The target is an ester cyclase from an Actinomycetes bacterium, possibly just one domain of it.

Target sequence: MRRCAVSSEENKAVVRRFIKEVFIQHDSSNIEELVSNESLKQIAPGTVQAFPDMEMTVEQLISEGDVVAVRVSAAATHKGEFRGIAATERRWEATASAWYQVRDGKISDFWVNWDWLAIMEAIGAVQRVEPSH

Starting minibinder: MTVEEYRTALLRAIFQYMNQNRPFSPEVQKVMELVLKILNKAGSKVDLKEAEELLKLMKKEIKNAPKDEKEFMKELKKIFKGFYKEVKKLKKKS

Predicted starting complex, target first:
């Protein structure tokens, strides 16, 4: 196997393992093996703590160079404090797109866009209102 | 801008900041919770005293926030002030 070809498959394996262990299995015990980015090591387990029954499906995962792109769908119950919002016990479903940069076998950077309107409406943090006259 | 256009601008600013993928400071958390509470009411039902208190809180919390959060909070405050003025106009017509 060529180093570049192995690195691409290794990069996908790192990201697949990260999603599986942290978001699907809710187990962050090996996160230091997978992630070097300090913010991600706090944000990802913290997200699961707010949503301890989270179910996540990897809809698509592709890679090019040192970047792995992932499309996911997720559902959970809002059982813990999240971003300043106290637990509401309400269920949400949403999609997200994520881009992970992998360097030296670890996730070194990331960009994630969640459908925050879907989440925030579902938990009651944002409500639809009638237009004012 | 209308009340609804200001509401949209506030939500867009909040969601864009949330997608920067970092934990919120206590200052941002306080402000965001109160902004969302006020935005969940139709303009005619917004409590103007509560909105005025939020503007005062934003001024206070901007002073305490880290630099990059100051920029977000200043922008949010600017938009919220516009929202407040339009709500005030709406209530005078009632």
């Amino acid at each position: 196997m060529r180093r570049c070809a192995v690195s691409s498959e290794e990069n996908k394996a790192v990201v697949r393992r990260f999603i599986k262990e942290v978001f699907i299995q809710h187990d962050s015990s090996n996160i230091e093996e997978l992630v070097s980015n300090e913010s991600l090591k706090q944000i990802a387990p913290g997200t699961v703590q707010a949503f301890p029954d989270m179910e996540m499906t990897v809809e698509q995962l592709i890679s090019e160079g040192d970047v792995v792109a992932v499309r996911v769908s997720a559902a959970a119950t809002h059982k813990g404090e999240f971003r300043g919002i106290a637990a509401t016990e309400r269920r949400w479903e949403a999609t997200a797109s994520a881009w992970y940069q992998v360097r030296d076998g670890k996730i070194s950077d990331f960009w994630v866009n969640w459908d925050w309107l879907a989440i925030m409406e579902a938990i009651g943090a944002v409500q639809r209102v009638e237009p004012s006259h | 801008m209308t009340v609804e256009e200001y509401r949209t601008a506030l939500l867009r600013a909040i969601f864009q900041y949330m997608n920067q993928n970092r934990p919120f400071s206590p200052e941002v958390q306080k402000v965001m919770e109160l902004v969302l509470k006020i935005l969940n009411k139709a303009g005619s039902k917004v409590d103007l005293k509560e909105a005025e208190e939020l503007l005062k809180l934003m001024k206070k919390e901007i002073k305490n926030a880290p630099k990059d959060e100051k920029e977000f909070m200043k922008e949010l405050k600017k938009i919220f002030k516009g929202f407040y003025k339009e709500v005030k106009k709406l209530k005078k017509k009632s």

All structures and effects on binding here are computed predictions, not measurements.

## Mutant 1

Let's talk about Glu4Leu/Arg7Ile, in the binder's first helix. Glu4 touches target Pro131 and hydrogen-bonds to the backbone of target Ser132; Arg7 touches target Val129 and bonds to the backbone of target Gln127. The pair badly hurts predicted binding. No reliable complex emerges, perhaps because neither new side chain can hydrogen-bond.

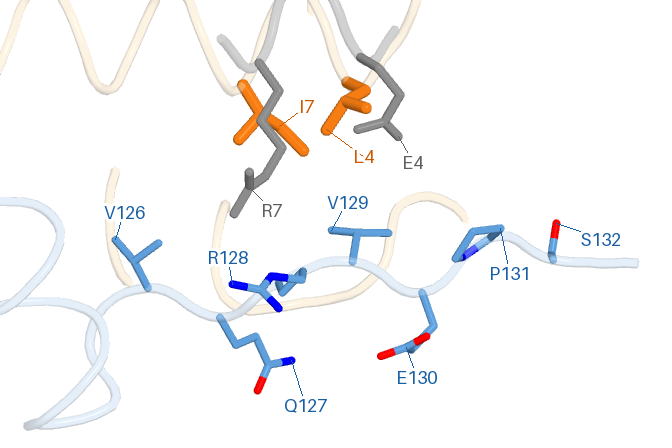
Glu4Leu/Arg7Ile near target Gln127, Val129, Pro131 and Ser132, with old side chains gray, new ones orange and target residues blue. Throughout, dashed lines are the polar contacts of just the one model drawn; a bond that most other predictions lack is treated as absent in the text.

## Mutant 2

In Asn21Leu/Asn40Met, loop residue Asn21 starts against target Phe110. Asn40, in helix 2, hydrogen-bonds to the target backbone at Ala125 and Gln127. Honestly, the prediction looks like a big step backward. The binder's placement becomes uncertain, possibly because methionine cannot replace those bonds.

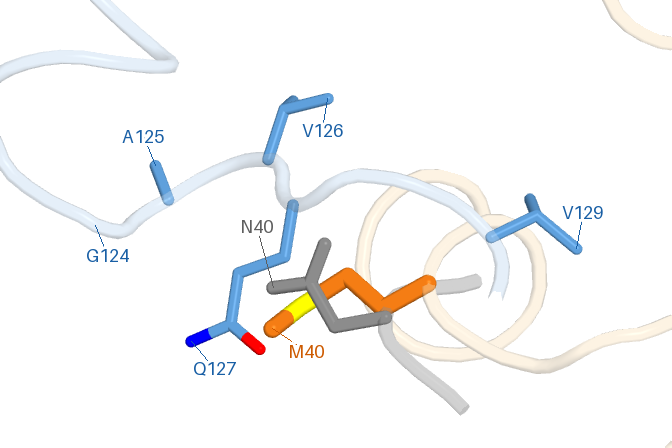
Asn40Met beside target Ala125, Val126 and Gln127.

## Mutant 3

Glu33Val changes a helix 2 residue that only grazes target Gly84. Note the result: predicted affinity improves greatly, and this becomes the best design so far. Val33 packs against that glycine, whose exposed backbone probably suits a compact nonpolar neighbor better than a flexible, charged one.

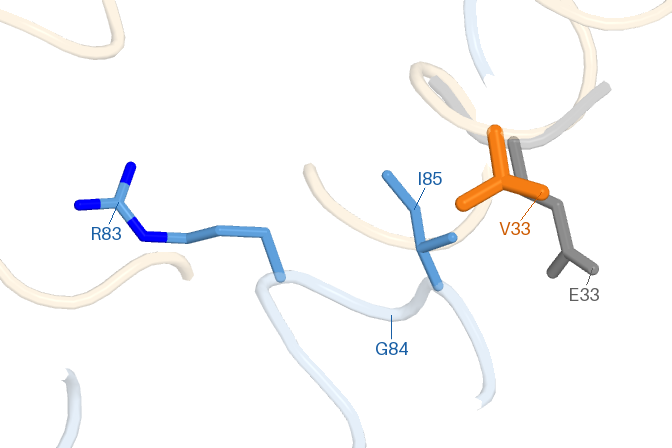
Glu33Val beside target Arg83, Gly84 and Ile85.

## Mutant 4

Let's consider Val3Ser/Asn40Phe/Ser94Lys. Of these, only Asn40 steadily contacts the target, along its Ala125–Gln127 loop. Predicted binding suffers badly. No trustworthy arrangement is found, and the lost amide at position 40 is the natural suspect.

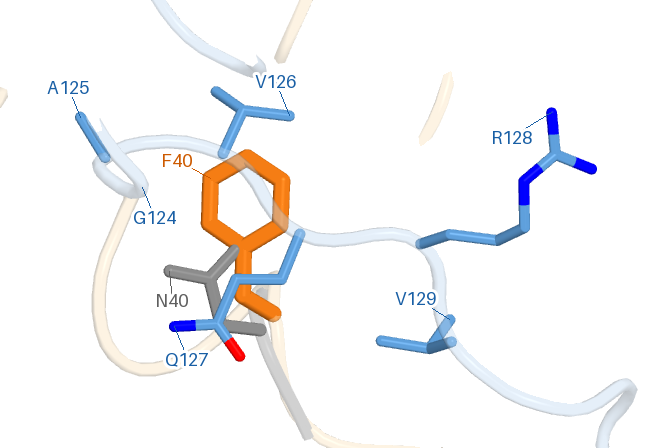
Asn40Phe, overlaid on the earlier pose, near target Ala125 and Gln127.

## Mutant 5

Next is Met18Ala/Gln29Leu/Leu36Ile. Met18, in helix 1, rests on target Trp116 and Met120. In helix 2, Gln29 contacts target Arg83 and Gly84, bonding to the latter's backbone, while Leu36 brushes target Ala125 and Val126. The prediction looks like a major setback. Docking is unreliable; alanine may leave a gap, and leucine cannot make the glutamine's bond.

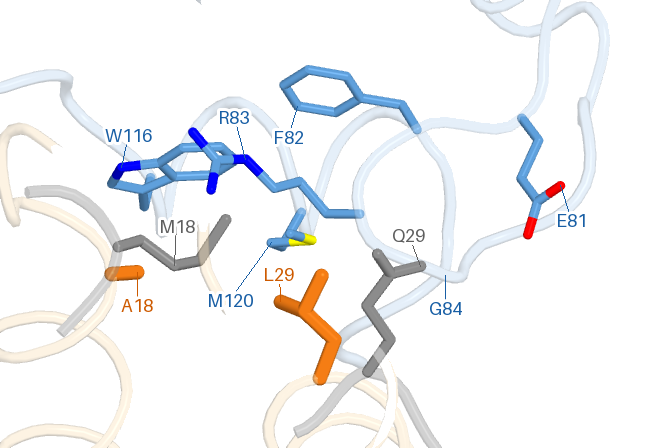
Gln29Leu and Met18Ala near target Arg83, Gly84, Trp116 and Met120.

## Mutant 6

In Met18Trp/Asn21Glu/Gly43Ala, Met18 starts on target Trp116 and Met120, Asn21 on target Phe110, and loop residue Gly43 with a backbone hydrogen bond to target Ser132. Note that predicted affinity improves, so all three carry forward.

Trp18 adds target Arg83 to its contacts, Glu21 adds target Ile43 and Val112, and the binder's Asn19 also reaches that valine. Ala43 only skims target Ser132. Broader packing plausibly explains the gain, though no single mutation can claim it.

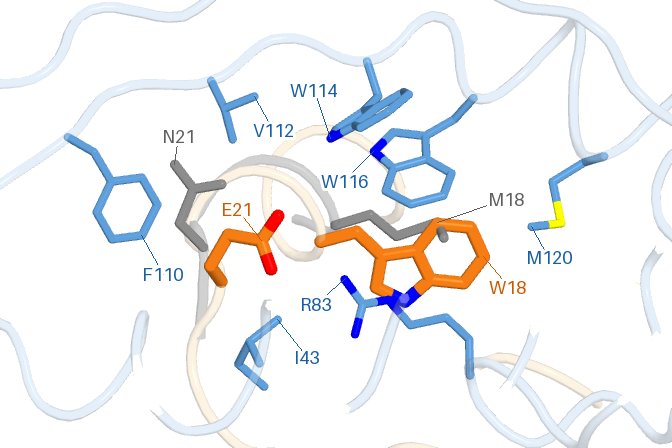
Asn21Glu and Met18Trp among target Ile43, Arg83, Phe110, Val112, Trp116 and Met120.

## Mutant 7

Let's turn to Glu4Asp/Trp18Phe. Glu4 touches target Pro131, and Trp18 lies against target Arg83, Trp116 and Met120. Predicted binding hardly changes, so neither is kept. Asp4 hydrogen-bonds to target Ser132, while Phe18 keeps all three partners and bonds through its backbone to target Arg83. Either aromatic ring apparently serves.

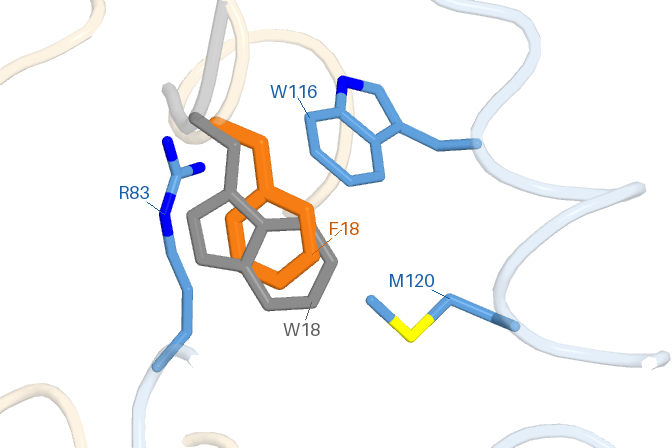
Trp18Phe against target Arg83, Trp116 and Met120.

## Mutant 8

Phe24Gln/Pro26Lys replaces a loop phenylalanine resting on target Arg83 and a helix 2 proline with no steady target contact. Honestly, the prediction looks like an improvement, and both join the best design so far. Gln24 only grazes that arginine and Lys26 finds no lasting partner, so the contacts don't explain the gain.

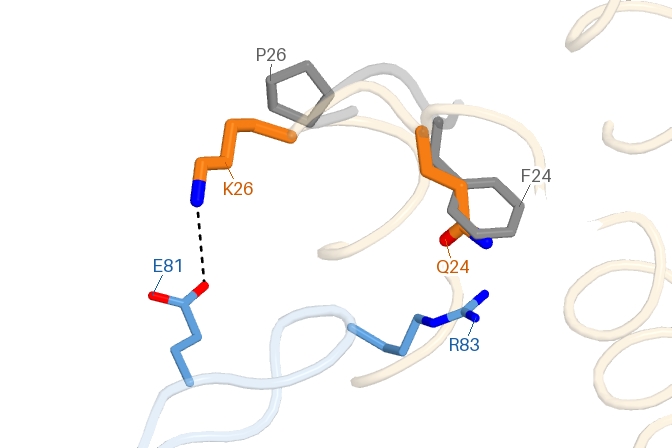
Phe24Gln/Pro26Lys near target Glu81 and Arg83.

## Mutant 9

In Glu4Tyr/Gln24Met/Ser44Lys, Gln24 starts lightly touching target Arg83; Glu4 now has no steady target contact, nor does loop residue Ser44. Predicted affinity stays about as is, and none is kept. Tyr4 meets target Pro131, Met24 packs against target Arg83, and the binder's Gln29 bonds to the backbone of target Gly84. Extra contacts evidently need not help.

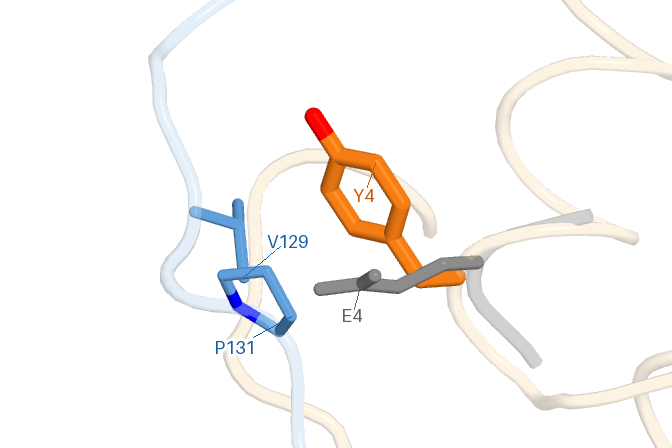
Glu4Tyr near target Val129 and Pro131.

## Mutant 10

Let's talk about Trp18Leu/Asn40Asp. Trp18 covers target Arg83, Trp116 and Met120, and Asn40 bonds to the target backbone. The pair severely hurts predicted binding. No dependable complex forms. Leucine offers less surface, and aspartate, although shaped like asparagine, cannot donate a side-chain hydrogen bond; either could matter.

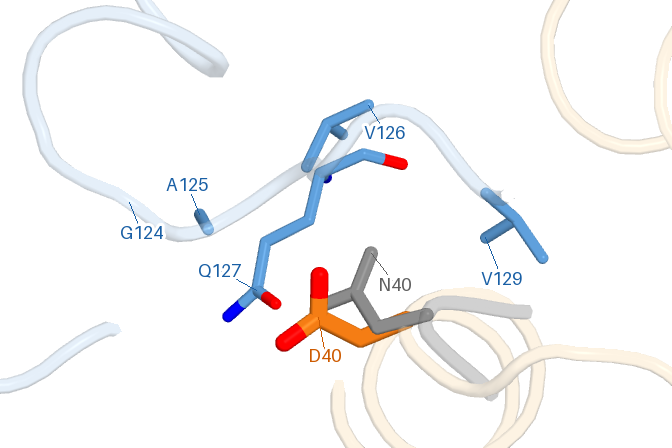
Asn40Asp, overlaid on the earlier pose, near target Ala125 and Gln127.

## Mutant 11

Next comes Glu21Tyr/Lys26Tyr/Gln29Asn. Glu21 touches target Ile43, Phe110 and Val112 and now forms a salt bridge with target Arg83. Lys26 has no steady partner, and Gln29 lies against target Arg83 and Gly84. The prediction looks like a large step backward.

Tyr21 loses all steady contact, Tyr26 grazes target Glu81, and Asn29 retains only the arginine. The binder's Gln24 gains a hydrogen bond to that arginine, and its Leu36 meets target Val126, but these apparently cannot offset the lost packing and charge pair.

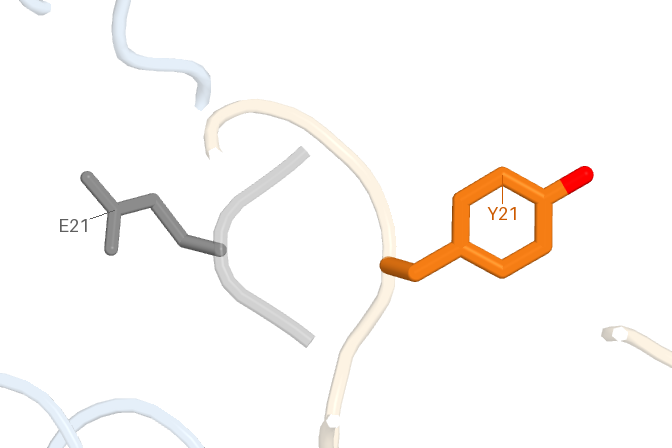
Glu21Tyr, with the old binder overlaid on the new pose and no target residue close enough to draw.

## Mutant 12

In Lys26Arg/Asn40Gly/Ala42Leu, Lys26 starts without steady contact, Asn40 grips the target's Ala125–Gln127 loop, and loop residue Ala42 brushes target Val129. Note that predicted affinity drops sharply. Arg26 and Leu42 hold nothing, and Gly40 only skims target Gln127. Losing the asparagine's hydrogen bonds is the likeliest cause.

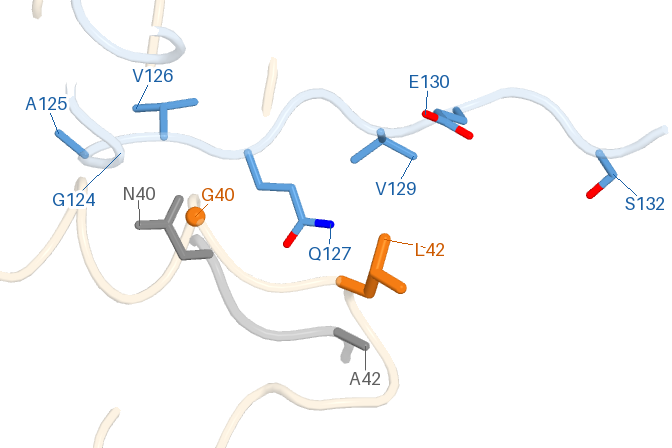
Asn40Gly and Ala42Leu near target Ala125, Gln127 and Val129.

## Mutant 13

Let's examine Leu11Asp/Asn19Ile, both in helix 1. Leu11 rests on target Val126. Asn19 touches target Val112 and Asn113 and hydrogen-bonds to target Trp116 and the backbone of target Trp114. Predicted binding deteriorates greatly. The binder has no reliable placement, plausibly because a charge now faces a nonpolar residue while isoleucine removes hydrogen bonds.

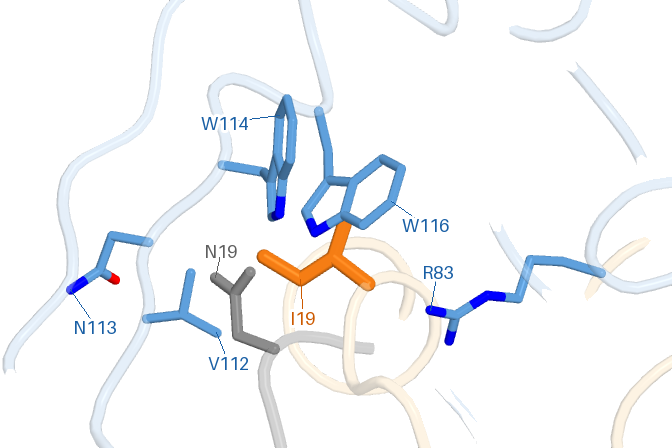
Asn19Ile, overlaid on the earlier pose, near target Asn113, Trp114 and Trp116.

## Mutant 14

In Arg7Met/Pro23Leu/Ala42Thr, Arg7 starts against target Val129, which Ala42 also brushes, and loop residue Pro23 sits on target Ile43. Honestly, the prediction looks much worse. Met7 loses steady contact, Leu23 merely grazes target Gln42, and Thr42 meets target Glu130. One of the binder's Asn40 bonds shifts from target Ala125 to Gly124, suggesting a disturbed fit.

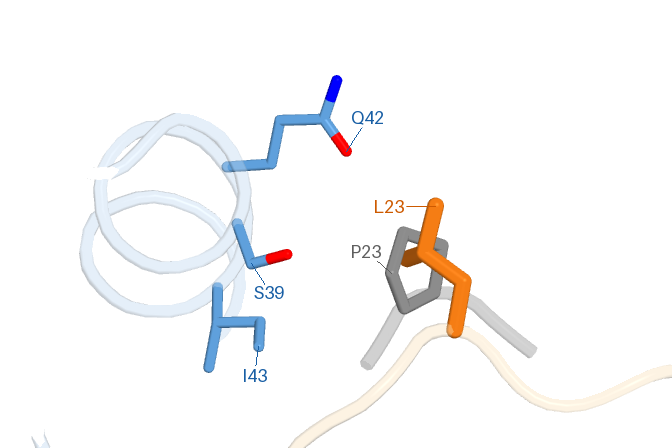
Pro23Leu near target Ser39, Gln42 and Ile43.

## Mutant 15

Arg22Leu/Ala42Glu/Ser44Lys changes three loop residues. Arg22 brushes target Ile43, Ala42 brushes target Val129, and Ser44 has no steady partner. Note that predicted affinity is essentially unchanged, so none carries forward. Leu22 grazes target Ser39 and Ile43, Glu42 packs against target Val129, and Lys44 stays free. These positions seem peripheral.

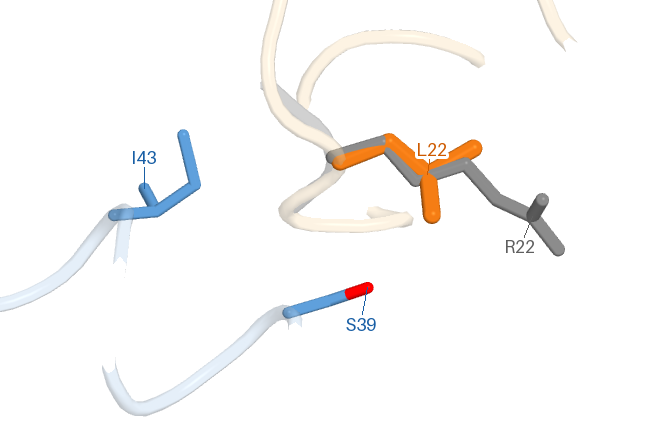
Arg22Leu near target Ser39 and Ile43.

## Mutant 16

Let's take Glu4Tyr alone, replacing a residue without steady target contact. It makes little difference to predicted binding and is not kept. Tyr4 again meets target Pro131, a contact that apparently contributes little.

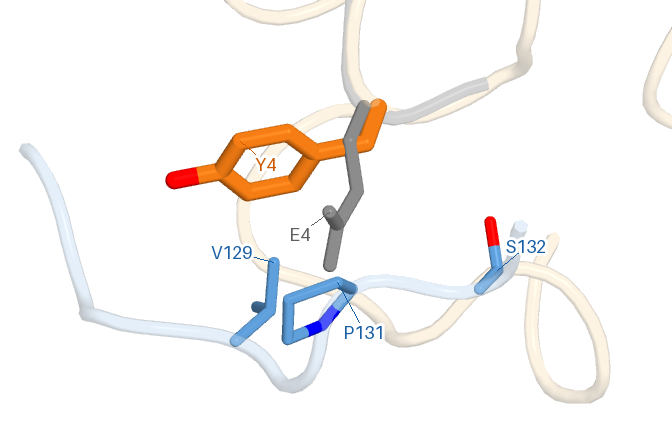
Glu4Tyr near target Val129, Pro131 and Ser132.

## Mutant 17

Val35Thr changes a helix 2 residue with no lasting target contact. Honestly, the prediction looks like a wash, and valine stays. Threonine is similar in shape and also holds nothing on the target, which probably explains it.

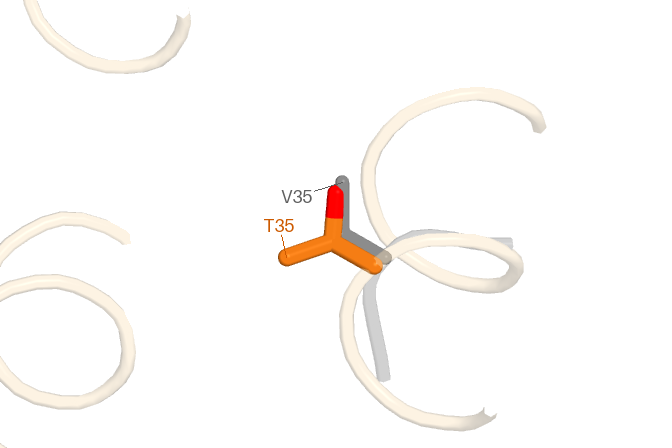
Val35Thr, with no target residue close enough to draw.

## Mutant 18

In Phe15Leu/Val33His/Ala42Ser, helix 1 residue Phe15 starts against target Trp116, Leu117 and Met120, Val33 against target Gly84, and Ala42 just touching target Val129. Note the result: predicted affinity falls steeply.

Leu15 loses target Met120, His33 shifts to target Ile85, and Ser42 skims target Val129 and Glu130. The binder's Asn19 also loses target Val112, and its Glu21 loses target Ile43. A smaller side chain at 15 and a larger one at 33 may together unseat the binder.

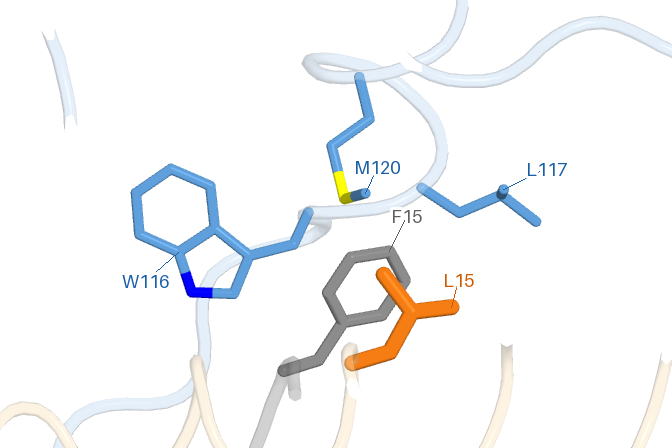
Phe15Leu against target Trp116, Leu117 and Met120.

## Mutant 19

Let's talk about Leu11Phe/Asn40Ser. Leu11 touches target Val126, and Asn40 bonds to the backbone of target Ala125 and Gln127. The pair badly hurts predicted binding. Phe11 keeps the valine and the binder's Leu36 joins it, but Ser40 retains only target Gln127, and the binder's Phe15 loses target Met120. Serine may be too short to make both bonds, or phenylalanine too bulky.

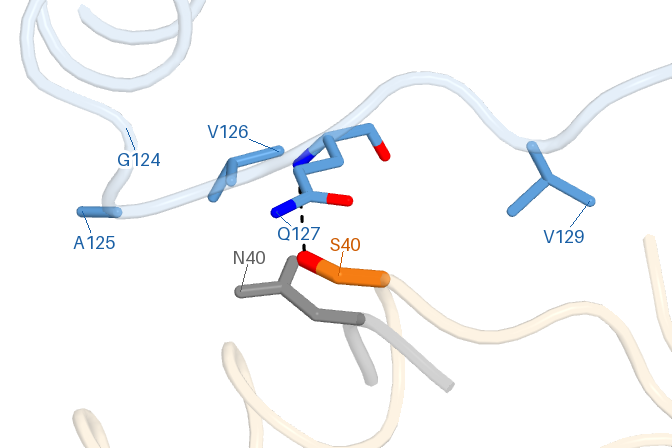
Asn40Ser near target Ala125, Val126 and Gln127.

## What this target wants

The best design overall is mutant 8, which carries Met18Trp/Asn21Glu/Phe24Gln/Pro26Lys/Glu33Val/Gly43Ala. It is predicted to bind far better than the start, through a confidently modelled interface.

Final sequence: MTVEEYRTALLRAIFQYWNQERPQSKEVQKVMVLVLKILNKAASKVDLKEAEELLKLMKKEIKNAPKDEKEFMKELKKIFKGFYKEVKKLKKKS

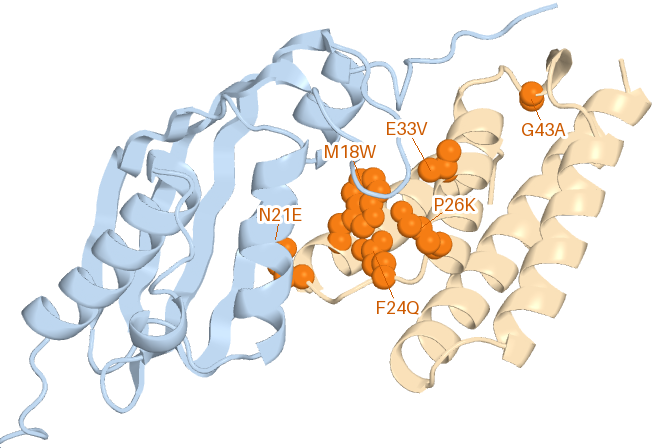
The final complex, with the target pale blue, the binder pale orange and side chains that differ from the start as orange spheres.

The predictions favor aromatic side chains at binder positions 15 and 18, covering target Trp116 and Met120. They favor compact nonpolar residues nearby: Leu11 on target Val126, Pro23 on target Ile43, and Val33 on target Gly84. Glu33Val is the only gain traced to a single mutation.

Among polar residues, they favor Asn19 and Asn40 for hydrogen bonds to the target backbone, Glu21 to pair with target Arg83, Gln29 against target Arg83 and Gly84, and Arg7 against target Val129. Every mutant that replaces Asn40 is predicted to bind far worse, although each also carries other mutations.

Binder positions 4, 22, 35 and 44 appear tolerant, with little gain from the changes tried. The predictions argue against small or branched aliphatic residues in place of the two aromatics, a charge at position 11, and giving up either asparagine's amide or the glutamate's salt bridge.